# Designing a minibinder against a nucleoside 2-deoxyribosyltransferase

How does a small helical protein hold a surface that mixes oily side chains with arginines and glutamines? It has to cover the nonpolar parts without stranding polar groups that would otherwise bond to water. That is the problem posed by this site on a nucleoside 2-deoxyribosyltransferase from Pseudomonadota. All structures and binding effects here are computed, not measured, and may be mistaken.

Target sequence: MRRIYLAGPMTGLPQLNFPAFHAEAARLRALGYDVVNPAELNPNPNTSWQTCMRVDIRELVTCDAVAMLPGWTSSHGATLEHACAVQCGMEVVLASNILSPRQELGAERAEVCHA

Starting binder: QSIKEELRQIPKEFLKKFGDSETEEEAKEAYEKYKKRIYEIKKELKEEELKELSEEERKELIEFFKSMYALMDKIDKFLFGHQ

A model of the two together, with the target as the first chain:
Amino acid sequence: MRRIYLAGPMTGLPQLNFPAFHAEAARLRALGYDVVNPAELNPNPNTSWQTCMRVDIRELVTCDAVAMLPGWTSSHGATLEHACAVQCGMEVVLASNILSPRQELGAERAEVCHA
Amino acid sequence: QSIKEELRQIPKEFLKKFGDSETEEEAKEAYEKYKKRIYEIKKELKEEELKELSEEERKELIEFFKSMYALMDKIDKFLFGHQ
């Protein structure tokens, strides 16, 4: 697990829950993870939900894992992202369970193709 | 296993195309192609082939189709449940 997409509720929460997304992204980045934060992807509040979701899904499929923020089960966007991750065989975890720094197991990287 | 690898590439390719779409019509087209491909795969599968898989392979295939229908339900609602 190296590149993590954050998923969680936004609609109907104060400030679209952006403070929670930004705080968790900062925490995970401090642990050494490469974080895709949808609050950073779609900063314009006037962008349609459909356009935001398509941009989010485009980035989600580039990640190794999806980390779920609290309250995700009641969010249409987060549950869609969860379904995408499951169907693609991605690792799905609760963000709160990621407590350890990113570890390099061995010096060997995955198939390099083009780093 | 090559069948596992082939099956997992289909949703990845769809979601990349879906997310790269600039218009709702492009996204719907990607989804229709995805549905058609999945329907073809399901049509080609036979009950006897499913029974001849290892227990682990059969479990993975069943879970793949379960999660596929869940995803399709959500994508369908995303594209057609709101304007």

The binder rests mainly its first and fourth helices against two target helices. Each mutant is built on the current lead, the best design so far, and compared with it.

## The flanks of the site

What happens with K12->V/F64->L, when K12 in helix 1 leans on target C88 and F64 in helix 4 lies against target Q87? The pair brings a predicted loss. V12 still reaches C88, but L64 has no stable partner. That missing contact is a plausible cause, though this mutant cannot separate the two mutations.

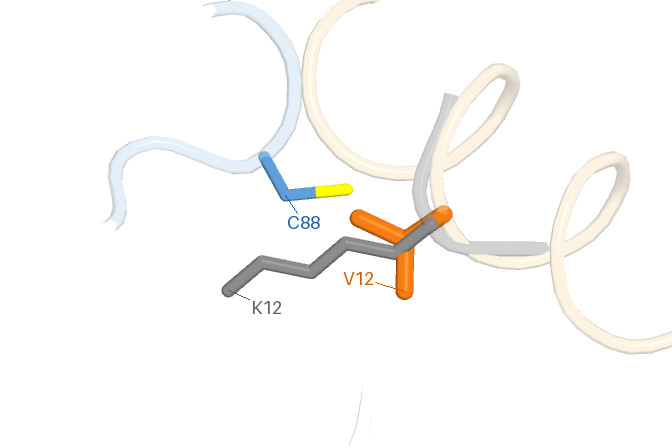
K12->V beside target C88, with the old side chain gray, the new one orange and target residues blue. Only one of the repeated predictions is pictured each time, with dashes for its possible hydrogen bonds; the text counts only contacts that most of the models share.

Does D20->E matter, at the end of helix 1 where the aspartate meets target R58? Predicted binding is essentially unchanged. E20 meets the same arginine with the same charge, so the extra length seems to add nothing, and D20 stays.

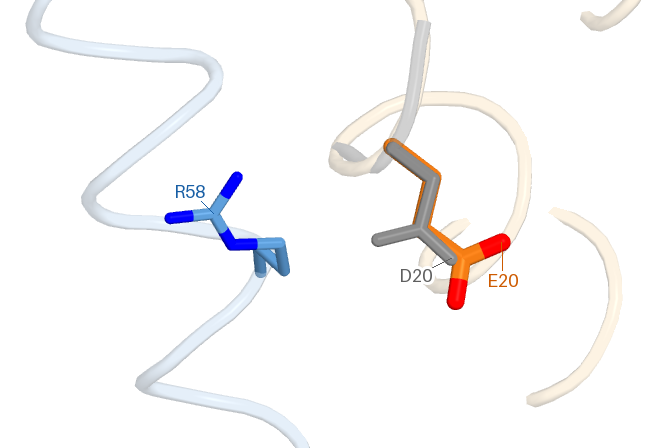
D20->E beside target R58.

What about F64->L alone, replacing the ring that lies against target Q87? This is a predicted loss. Leucine again makes no lasting contact, probably because it lacks the reach and flat face of phenylalanine. It could account for the earlier pair's result without any help from V12.

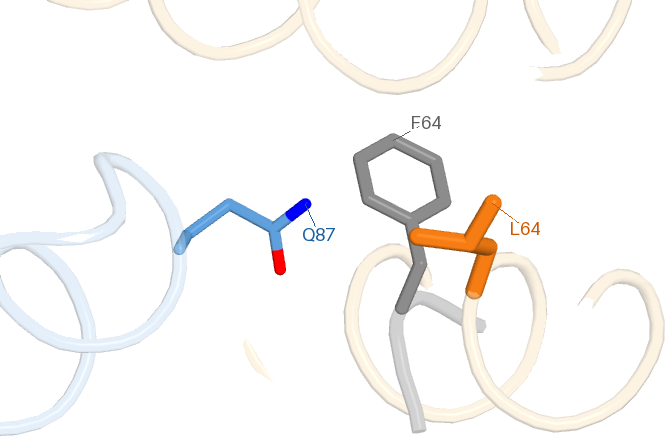
F64->L near target Q87.

## Around target R54 and helix 1

In helix 2, E24 only grazes target R54, so what does E24->Q do? It yields a predicted gain and becomes the current lead. Q24 rests on target Q50 and hydrogen-bonds to R54, while the backbone of binder E22 also bonds to that arginine. A well-placed neutral amide appears to be worth more here than a loosely held opposite charge.

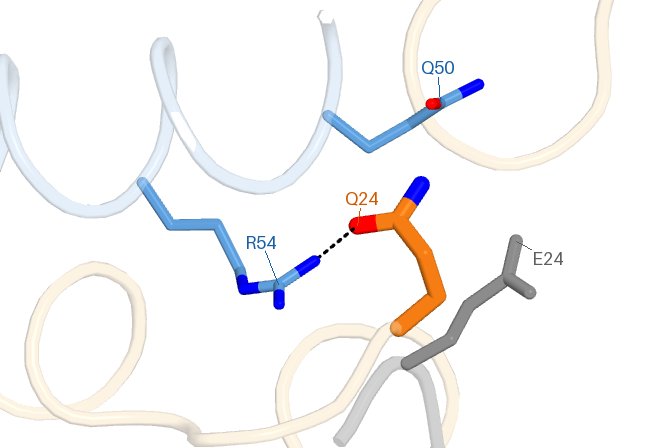
E24->Q with target Q50 and R54.

How does F18->W fare in helix 1, where the phenylalanine sits on target I57? The result is a predicted loss. Tryptophan spreads over target M53, R54, I57 and L80, but the binder gives up the Q24 bond to R54, the D20 contact with R58 and the F64 contact with Q87. The larger ring may win its contacts by displacing its neighbors.

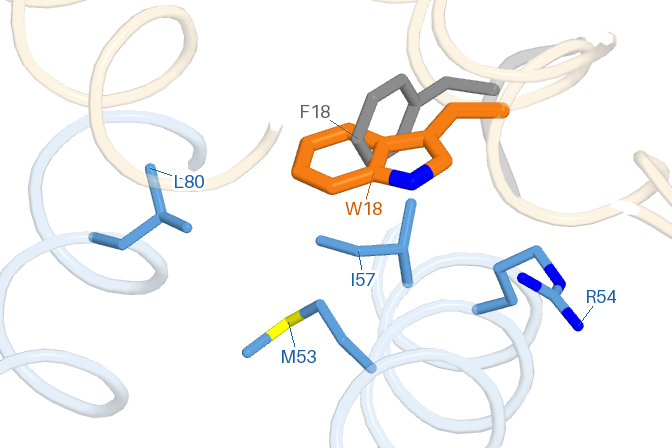
F18->W among target M53, R54, I57 and L80.

And P11->L, at a helix 1 proline that touches target Q87? The prediction hardly moves, so the lead stands. L11 covers target Q87 and C88, and binder F18 reaches R54. However, binder F64 and S67 let go of Q87 and D20 leaves R58, so the changes may cancel.

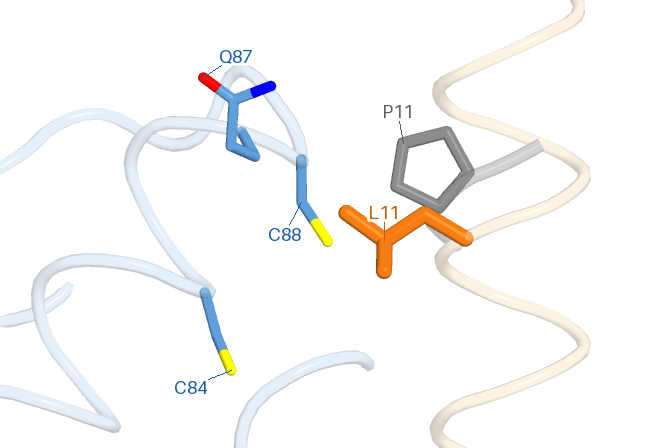
P11->L near target C84, Q87 and C88.

What follows from A27->I in helix 2, where alanine just brushes target R54? There is no appreciable predicted change, and A27 remains. Isoleucine settles against R54, and binder R8 and P11 pick up contacts around target C88. Meanwhile, the backbone bonds from binder S21 and E22 to R54 disappear, as does D20's contact with R58, suggesting an even trade.

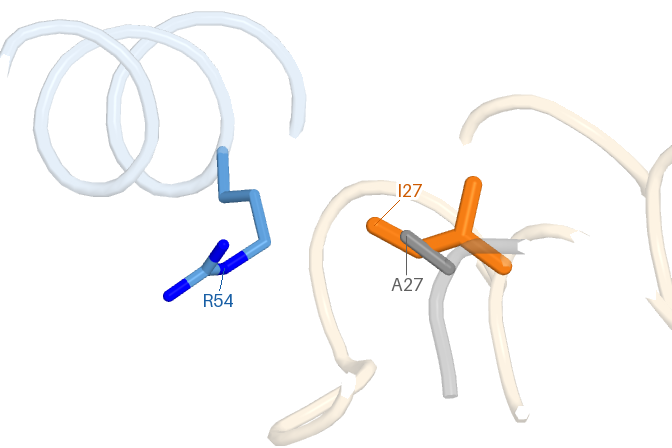
A27->I beside target R54.

Consider G19->L/Q24->A: what if the helix 1 glycine skimming target R54 and R58 grows, while the glutamine holding target Q50 and R54 shrinks? A large predicted loss follows, and the complex cannot be modelled with confidence. Leucine may crowd a tight spot, and alanine cannot make the glutamine's side-chain bond, but neither explanation is tested alone.

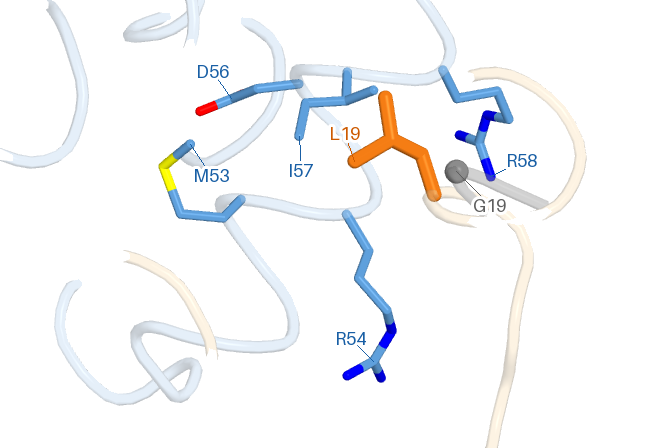
G19->L laid onto the earlier design's pose, near target M53, R54, D56, I57 and R58.

What comes of P11->A/T23->N, changing the proline on target Q87 and a loop threonine at the fringe of target R54? Together they give a predicted gain, and both enter the current lead. Each new residue makes only glancing contact, while binder R8 now rests on target C88. The contacts explain little. Alanine might make helix 1 more regular, but the credit cannot be divided.

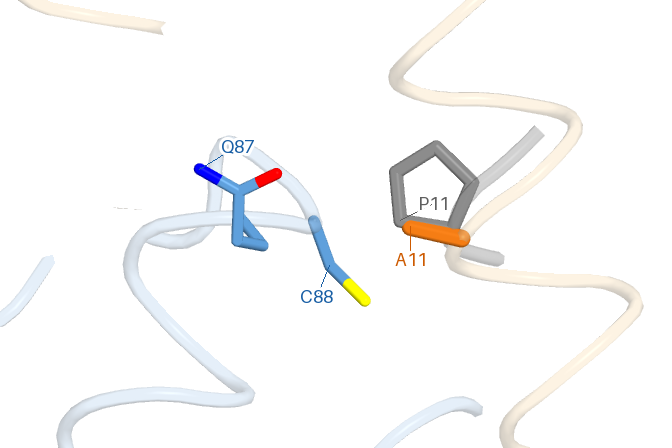
P11->A near target Q87 and C88.

Does D20->E behave differently in this background, where the aspartate still meets target R58? Once more, the predicted effect is neutral. Glutamate keeps the contact, so either acid seems to serve, and D20 is retained.

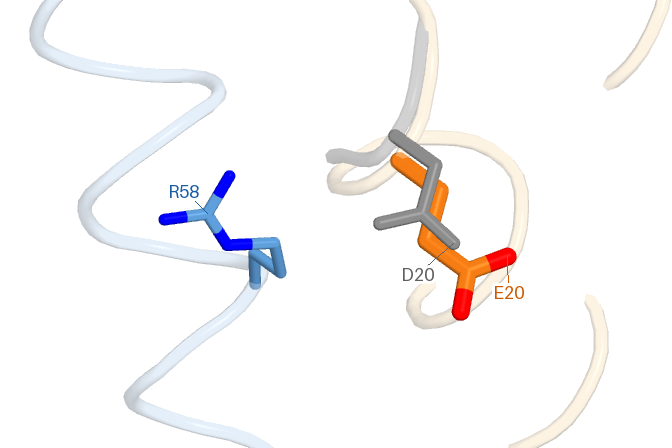
D20->E with target R58.

## The nonpolar center

What does S21->I/I75->M do, given that the S21 loop backbone bonds to target R54 and I75 in helix 4 lies on target L80? The predicted loss is large. I21 preserves the backbone bond, but M75 scarcely reaches L80. Despite new contacts with target V61 and T79, binder D20, Q24 and F78 each lose a partner. Poorer packing on L80 may contribute, though the loop mutation could also be responsible.

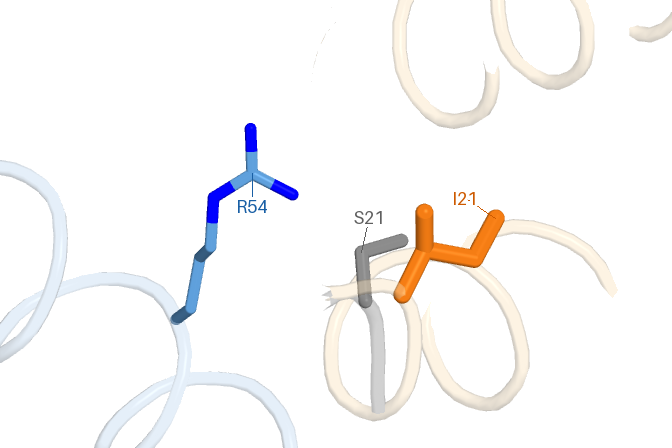
S21->I beside target R54.

What is the effect of F18->Y, which adds a hydroxyl to the ring on target I57? It comes out as a predicted loss. Y18 touches target R54 as well as I57, and helix 4 picks up target H76, W49 and M53. Yet binder E22 and S67 lose their hydrogen bonds, and D20 leaves target R58. As with tryptophan, enlarging this ring seems to disturb the surrounding fit.

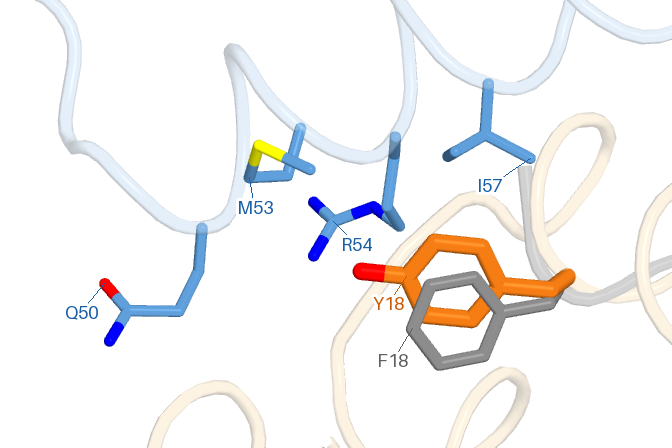
F18->Y among target Q50, M53, R54 and I57.

How about N23->Q/I75->K, at the loop residue grazing target R54 and the isoleucine on target L80? This pair produces a large predicted loss. The binder shifts, neither new side chain holds the target, and contacts with target R54, R58 and A83 drop away. A charged lysine is probably ill suited to covering leucine, although I75 has not been changed on its own.

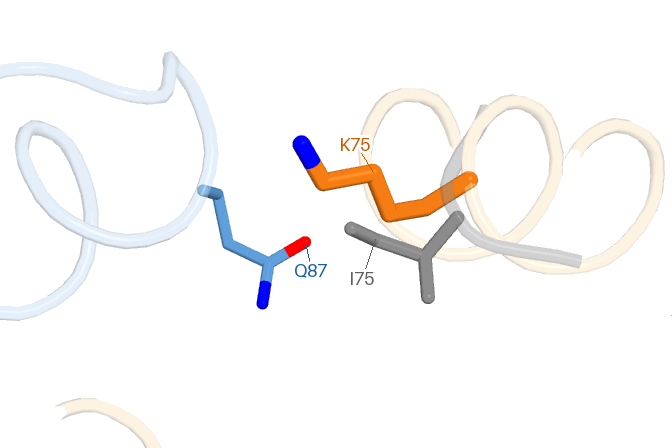
I75->K near target Q87, with the old binder laid onto the new pose.

What happens with L71->V in helix 4, where leucine spans target A83, C84 and Q87? This single mutation causes a large predicted loss. Valine keeps A83 and Q87 but misses C84. Binder F18 gains target R54, while E22, F64 and K74 each lose a contact. The shorter side chain likely leaves a central gap, and its branching close to the backbone also suits a helix less well.

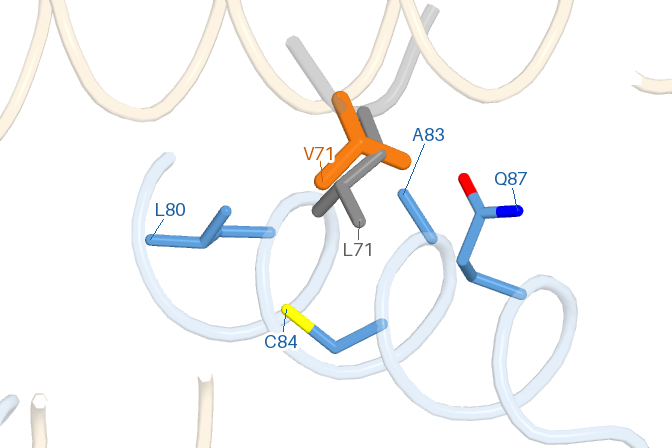
L71->V among target L80, A83, C84 and Q87.

## Along helix 4

Binder S67 starts out hydrogen-bonded to target Q87, so where does S67->N lead? It brings a predicted gain and takes over as the current lead. N67 lies against target V86 instead. Its extra reach may cover the edge of the site better, while the serine's bond may have been worth little in competition with water.

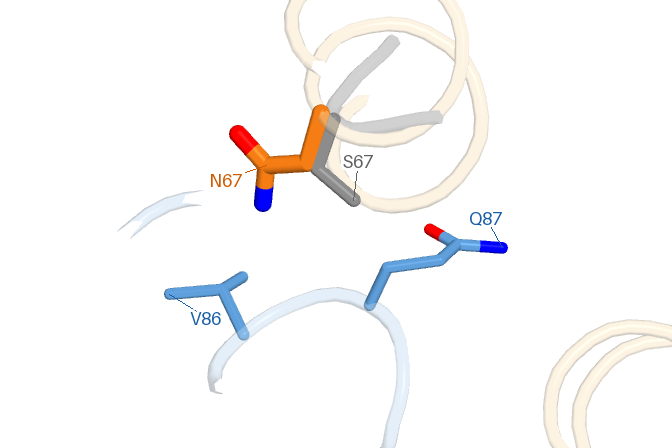
S67->N with target V86 and Q87.

What does L61->V/M68->G change, when L61 has no regular target partner and M68 rests on target Q87? Predicted binding stays about level, and neither mutation is kept. V61 remains out of contact. The backbones of binder G68 and F64 bond to Q87, perhaps making up for the missing methionine and for binder I75 slipping off target L80.

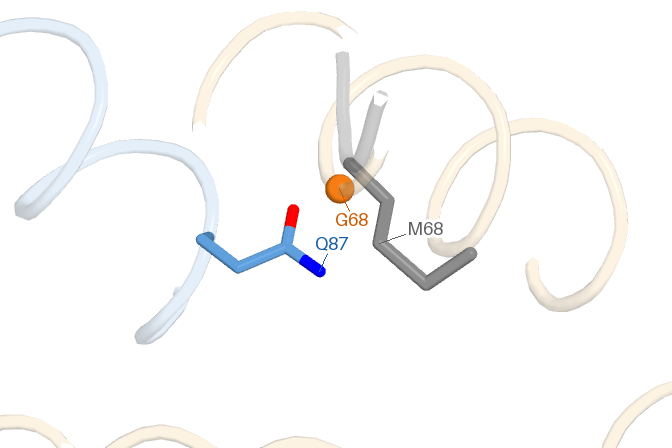
M68->G beside target Q87.

How does F78->Y turn out, at a ring nestled among target W49, Q50, M53, R54 and L80? A predicted loss results. Tyrosine touches only target W49 and H76, and binder E22 loses its backbone bond to R54. The hydroxyl probably fits poorly in this pocket and pushes the ring elsewhere.

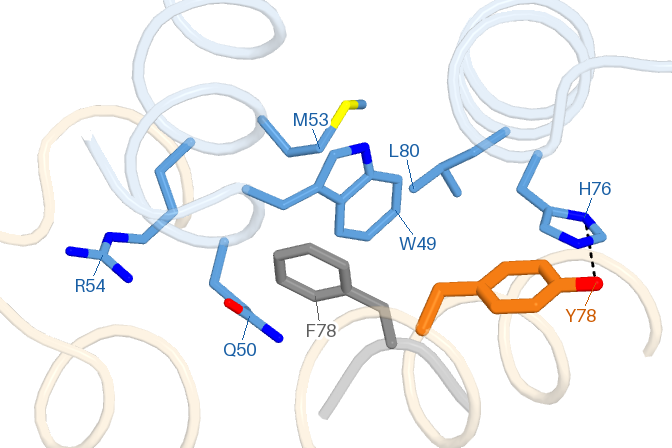
F78->Y among target W49, Q50, M53, R54, H76 and L80.

## What the target asks of a binder

The best design carries P11->A/T23->N/E24->Q/S67->N. It shows a large predicted gain over the start, and its interface is modelled with confidence.

Final binder: QSIKEELRQIAKEFLKKFGDSENQEEAKEAYEKYKKRIYEIKKELKEEELKELSEEERKELIEFFKNMYALMDKIDKFLFGHQ

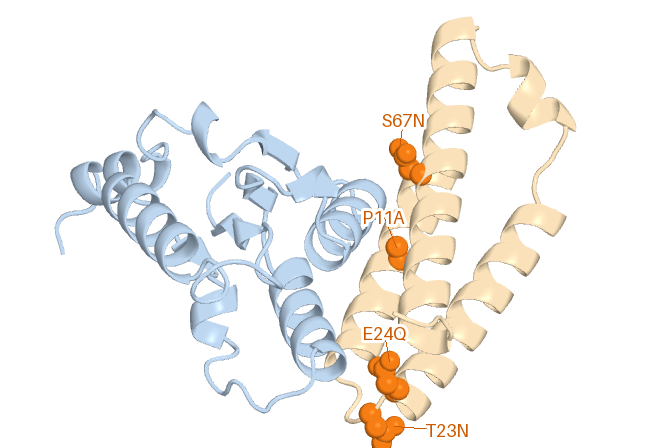
The final complex, with the target pale blue, the binder pale orange and side chains that differ from the start as orange spheres.

The predictions favor a closely fitted nonpolar center. Binder L71 needs leucine's reach across target A83, C84 and Q87. Phenylalanine is preferred at binder position 18 on target I57, at 64 on target Q87 and at 78 in the pocket by target W49 and M53. Binder L15 and K74 also cover the target but go untested, and the case for isoleucine at 75 rests only on paired mutations.

Around the rim, the predictions favor neutral amides: binder Q24 against target Q50 and R54, and binder N67 against target V86. The backbone of binder S21 and E22 also holds R54, and either acid at position 20 can meet target R58. Binder A11 and N23 are supported only as a pair.

The predictions argue against shortening L71, swapping F64 for leucine, enlarging F18 or adding a hydroxyl to F78. Bulk at G19 and charge at position 75 are also suspect, though neither is tested alone. A side chain that touches more of this target can still bring a predicted loss when its neighbors lose their hold.